# A nanobody against an ATP synthase F1 delta/epsilon domain

The target is an ATP synthase F1 complex delta/epsilon subunit N-terminal domain-containing protein from a Candidatus Saccharibacteria bacterium.

Target sequence: MAFGKKKAAVAPKEEAKPQKKEELKDEKGKPLMHVKVYAPFKNYFDEPAYSISAENHTGPFDILPRHHNFMTLMSACEMKIVAPTGDKTIRITRAVMHVKADQVVVFLDV

Starting nanobody: DVQLVESGGGLVQPGGSLRLSCAASESIAGVKALAWYRQGPGEQRELVAVIHILLTPAYADSVKGRFTISRDNAKNMVYLLMSNLRPEDTAVYYCNRFKGEPWGQGTQVTVSS

All structures and binding outcomes here are computed predictions, with none measured. Numbering is sequential along each chain, not by an antibody scheme.

The nanobody's CDR2 lies across target strands and loops: H52, L54 and L55 meet target V96, H52 and L55 reach target F107, and T56 hydrogen-bonds to target D109. Binder L47, V50, A58 and A60 cover the target's P40–F41 loop. In CDR3, F98 rests against target Y38, P40 and F107, while K99 lies on Y38, near target K36. From CDR1, K32 touches target M71 and hydrogen-bonds to target H98.

Each variant mutates the nanobody and is compared with the parent, the best design so far.

## K32L

Problem: What does K32L, a hydrophobic swap in CDR1, do?

Solution: Predicted binding is about the same, so the parent stays. Leucine keeps the contact with target M71 and lies against target H98 instead of hydrogen-bonding to it. Binder T56 loses its bond to target D109. Added packing may offset the polar losses.

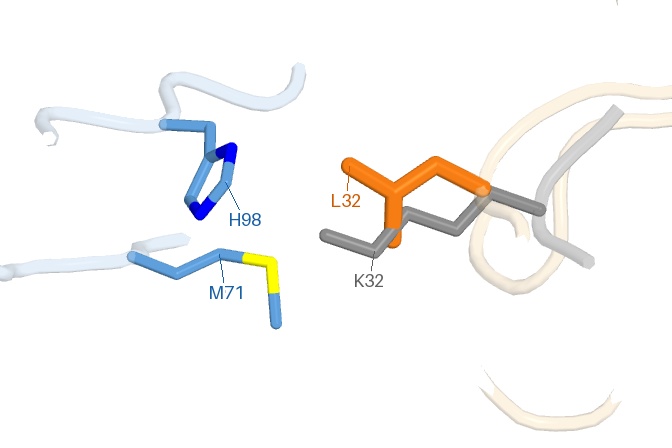
K32L beside target M71 and H98, with the old side chain gray, the new one orange and target residues blue. In every panel, a dashed line is a polar contact in that particular model; the description keeps to bonds found in a majority of the models.

## L55R

Problem: How does L55R, a positive charge in CDR2, fare?

Solution: It comes out far behind in the prediction, with no reliable placement. Leucine sits against target V96, F107 and D109. Arginine might pair with the aspartate, but its long, charged side chain probably suits the two hydrophobic residues poorly.

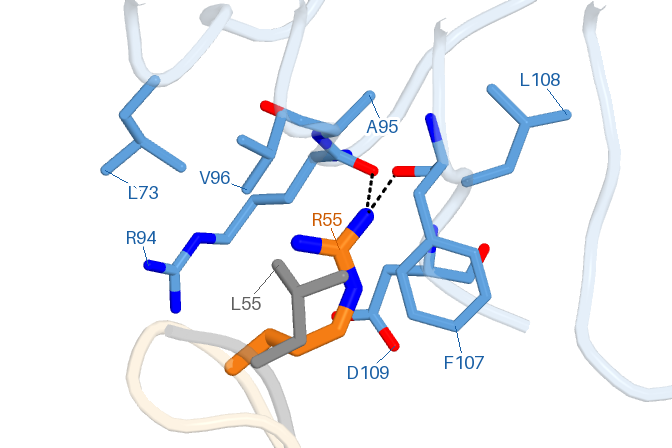
L55R with target V96, F107 and D109.

## K99L

Problem: What follows when K99L removes a charge from CDR3?

Solution: Predicted binding is weaker, and the pose is uncertain. Lysine lies along target Y38 near the like charge of target K36. Removing that repulsion is apparently not enough; branched leucine may fit the tyrosine less well.

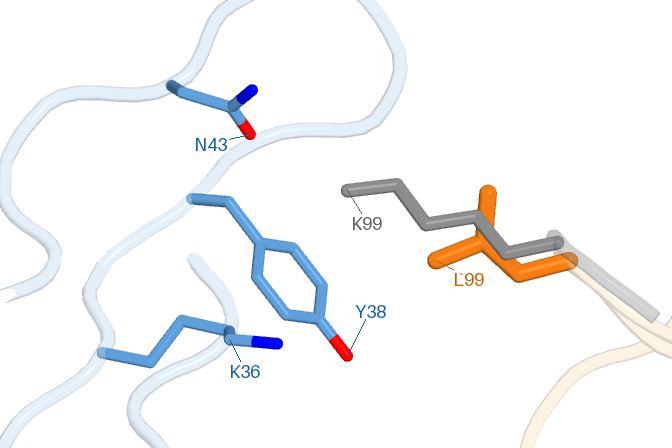
K99L near target K36 and Y38.

## L55Y

Problem: How does an aromatic ring, L55Y, compare with leucine?

Solution: The variant falls far behind in the prediction and cannot be docked with confidence. Tyrosine is probably too bulky and rigid for leucine's place against target V96 and F107.

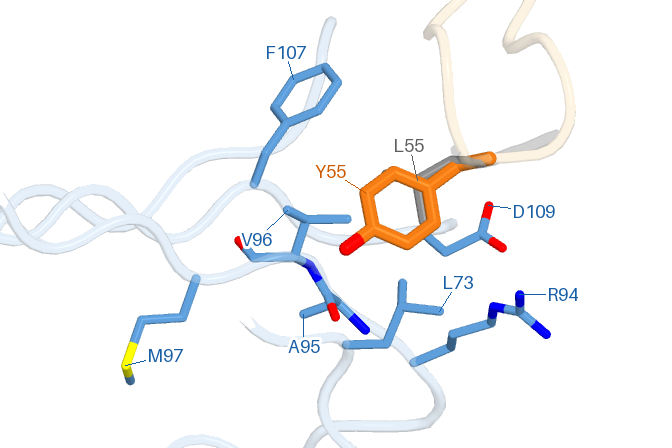
L55Y, laid onto the earlier design's pose, with target V96, F107 and D109.

## L55M

Problem: What about the flexible, hydrophobic L55M?

Solution: Predicted binding weakens, though less than with arginine or tyrosine, and no dependable pose emerges. Methionine preserves the nonpolar character, so leucine's branched shape seems to matter against target V96 and F107.

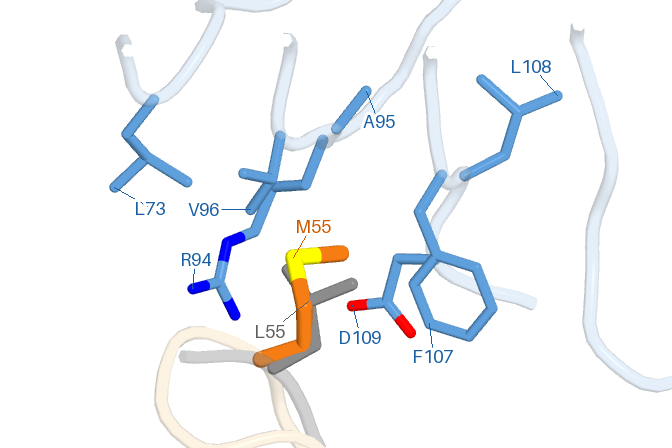
L55M among target V96, F107 and D109.

## K99D

Problem: What happens when K99D reverses the CDR3 charge?

Solution: It comes out behind in the prediction, its placement unresolved. A negative charge should suit target K36, but aspartate may be too short to replace lysine's contact with target Y38.

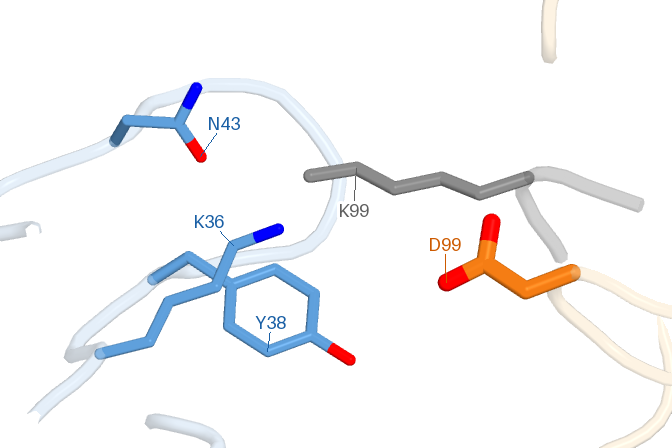
K99D near target K36 and Y38.

## L54F+K99E

Problem: How does L54F+K99E, changing CDR2 and CDR3 together, fare?

Solution: Predicted binding is stronger, and this becomes the parent. F54 touches target V96, as leucine did. E99 keeps the packing on target Y38, adds a hydrogen bond to it and removes the like-charge pairing with target K36. Binder T56 gains a backbone hydrogen bond to target D109. This variant alone cannot divide the credit.

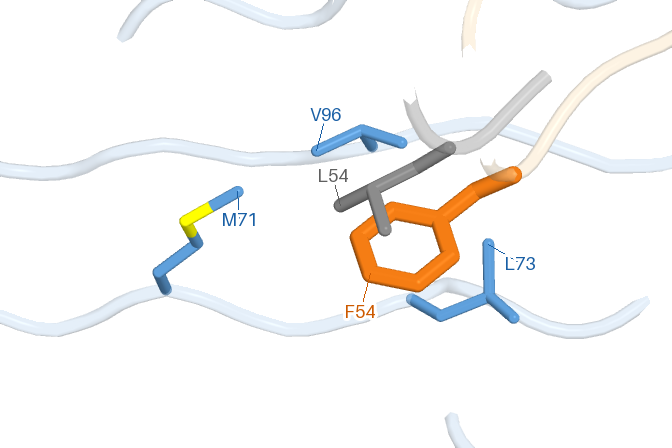
L54F with target M71, L73 and V96.

## F54L

Problem: What does F54L do, restoring leucine while keeping E99?

Solution: The prediction is essentially level, and the parent keeps F54. Either side chain rests on target V96. This points to K99E as the source of the preceding gain, perhaps because glutamate combines a suitable charge with the reach that aspartate lacks.

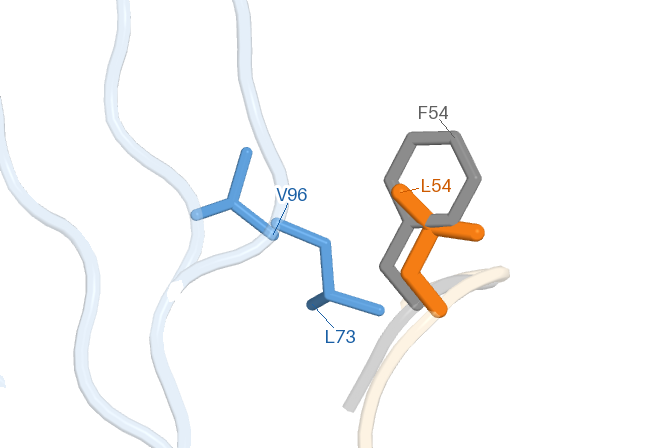
F54L by target L73 and V96, with the old binder laid onto the new pose.

## F98L

Problem: What is the effect of F98L in CDR3?

Solution: Predicted binding is much weaker. Phenylalanine spans target Y38, P40 and F107, whereas leucine reaches only F107. Binder E99 also loses its hydrogen bond to Y38, although binder H52 picks up contact with target V96. The broad ring appears to tie the target's loop and strands into one binding surface.

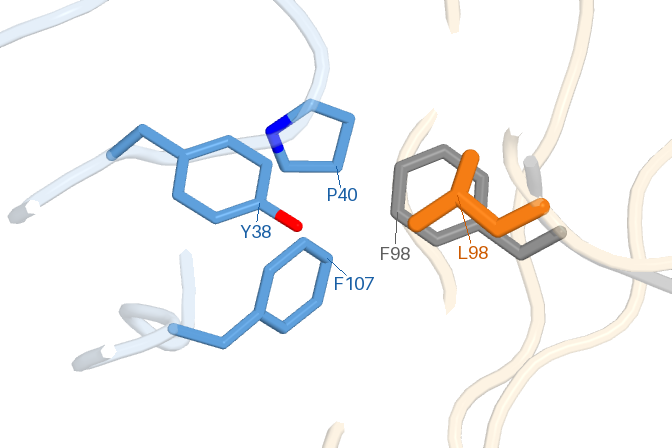
F98L with target Y38, P40 and F107.

## A58F

Problem: How does A58F, enlarging a small CDR2 residue, fare?

Solution: The prediction puts it far behind and finds no trustworthy pose. The parent's alanine fits against target P40 and V110, where there is probably no room for a ring.

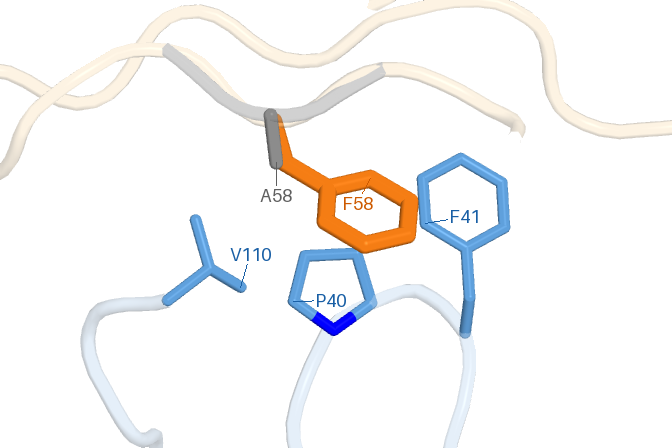
A58F, laid onto the earlier design's pose, with target P40, F41 and V110.

## K32L+F54L

Problem: What does the combination K32L+F54L give?

Solution: Predicted binding is far weaker, although each mutation was neutral in its earlier setting. L32 adds target H98 to its M71 contact, and L54 stays on target V96. Binder H52 gains contact with V96 and E99 forms a salt bridge with target K36, while T56 loses its backbone bond to target D109. These changes do not explain so large a drop.

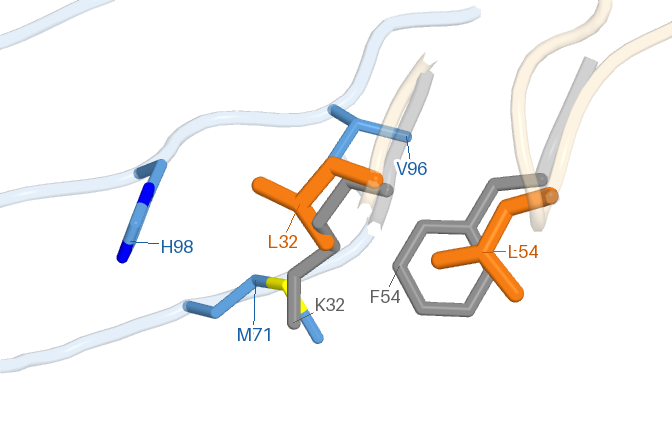
K32L+F54L with target M71, V96 and H98, the old binder laid onto the new pose.

## K32E

Problem: How does K32E, a charge reversal in CDR1, compare?

Solution: It comes out ahead in the prediction and becomes the parent, carrying F54 and E99 along. In the previous parent, lysine only packs against target M71. Glutamate instead hydrogen-bonds to target H98, and binder H52 gains contact with target V96. A carboxylate is a natural partner for a histidine NH, which plausibly explains the gain.

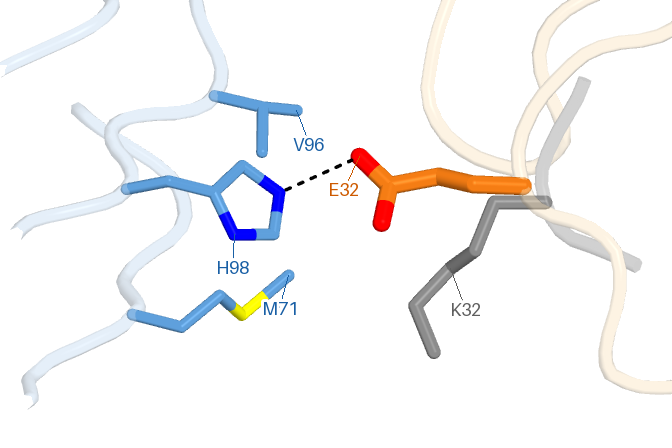
K32E with target M71, V96 and H98.

## F54G+F98I

Problem: What happens when F54G+F98I replaces two aromatic rings?

Solution: Predicted binding is much weaker, with no settled pose. In this parent, F54 covers target M71 and V96 and makes a backbone hydrogen bond to target R94; glycine has no side chain to pack. Isoleucine is unlikely to span target Y38, P40 and F107 as F98 does. Either mutation, or both, could be responsible.

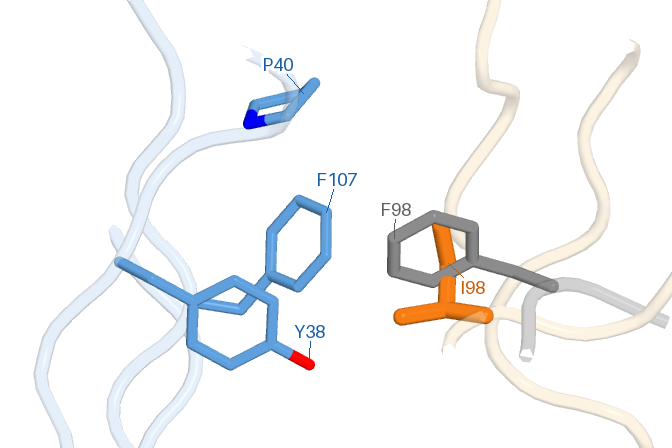
F98I with target Y38, P40 and F107.

## L55P+A58T

Problem: How does the CDR2 pair L55P+A58T fare?

Solution: It lands far behind in the prediction, and its position on the target is unclear. The parent's L55 touches target R94, A95, V96, F107 and D109. Proline could forfeit that packing and distort the loop, while threonine could crowd target P40, where alanine sits. Their effects cannot be separated.

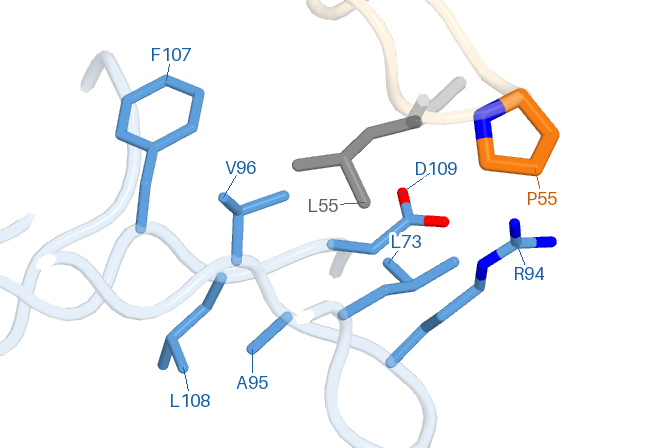
L55P, laid onto the earlier design's pose, with target R94, A95, V96, F107 and D109.

## E32N

Problem: What does a neutral amide, E32N, do in CDR1?

Solution: Predicted binding drops sharply. Glutamate's hydrogen bond to target H98 is gone, and asparagine only grazes H98 and target M71. It may be too short to bond as glutamate does and too polar to pack as leucine did.

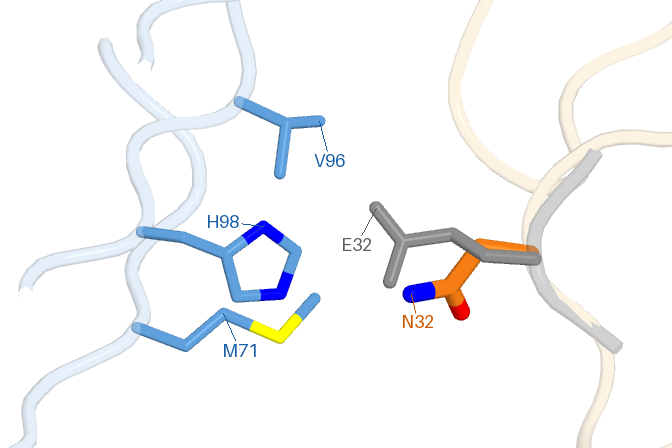
E32N near target M71, V96 and H98.

## L55F+F98L

Problem: What results when L55F+F98L exchanges leucine and phenylalanine between CDR2 and CDR3?

Solution: This variant comes out behind in the prediction. F55 keeps leucine's contacts except target V96, and L98 holds target Y38 and F107 but loses P40. Binder H52 and F54 also leave V96, and T56 loses its backbone bond to target D109. Binder E32 gains packing on target V96 and H98, apparently too little to compensate. Neither mutation can be blamed alone.

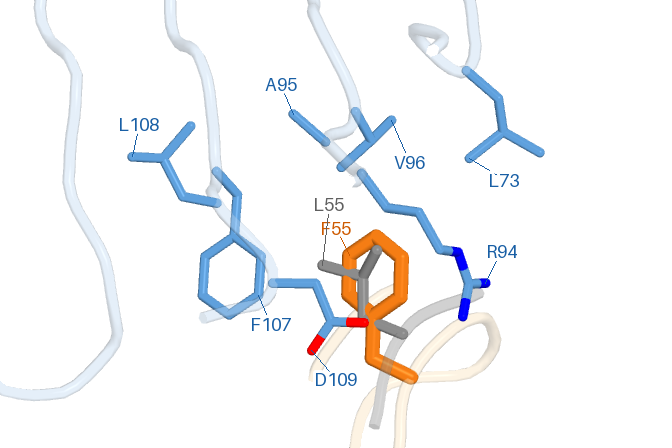
L55F with target R94, A95, V96, F107 and D109.

## What this target wants

The best design is K32E+L54F+K99E. Its predicted binding is far stronger than the start's, and its modelled interface is moderately confident.

Final nanobody: DVQLVESGGGLVQPGGSLRLSCAASESIAGVEALAWYRQGPGEQRELVAVIHIFLTPAYADSVKGRFTISRDNAKNMVYLLMSNLRPEDTAVYYCNRFEGEPWGQGTQVTVSS

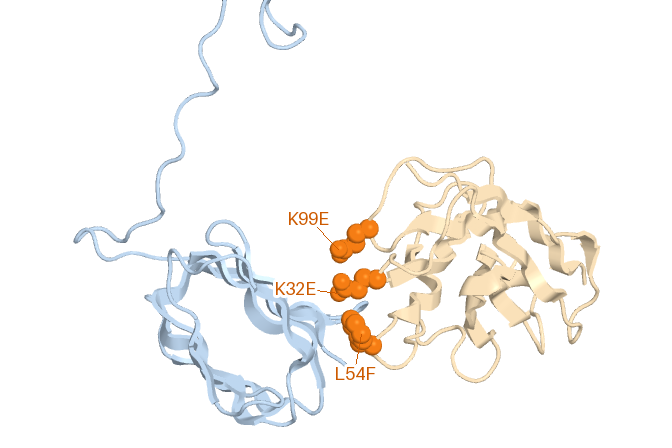
The whole final complex, target pale blue and binder pale orange, with side chains that differ from the start as orange spheres.

The predictions favor a closely fitted hydrophobic center: binder L55 against target V96 and F107, and an aromatic ring at binder 98 bridging target Y38, P40 and F107. Binder 58 appears to need a small side chain beside target P40. Binder 54 accepts phenylalanine or leucine on target V96, at least alongside K32. Binder L47, V50, H52, T56 and A60 also make contact but remain untested.

Around that center, the predictions favor glutamate at binder 32 and 99, hydrogen-bonding to target H98 and Y38 respectively. They disfavor shorter polar substitutes there, leucine at 99, every tested replacement of L55, a ring at 58 and loss of the ring at 98. Mutations that look neutral separately should be checked again when combined.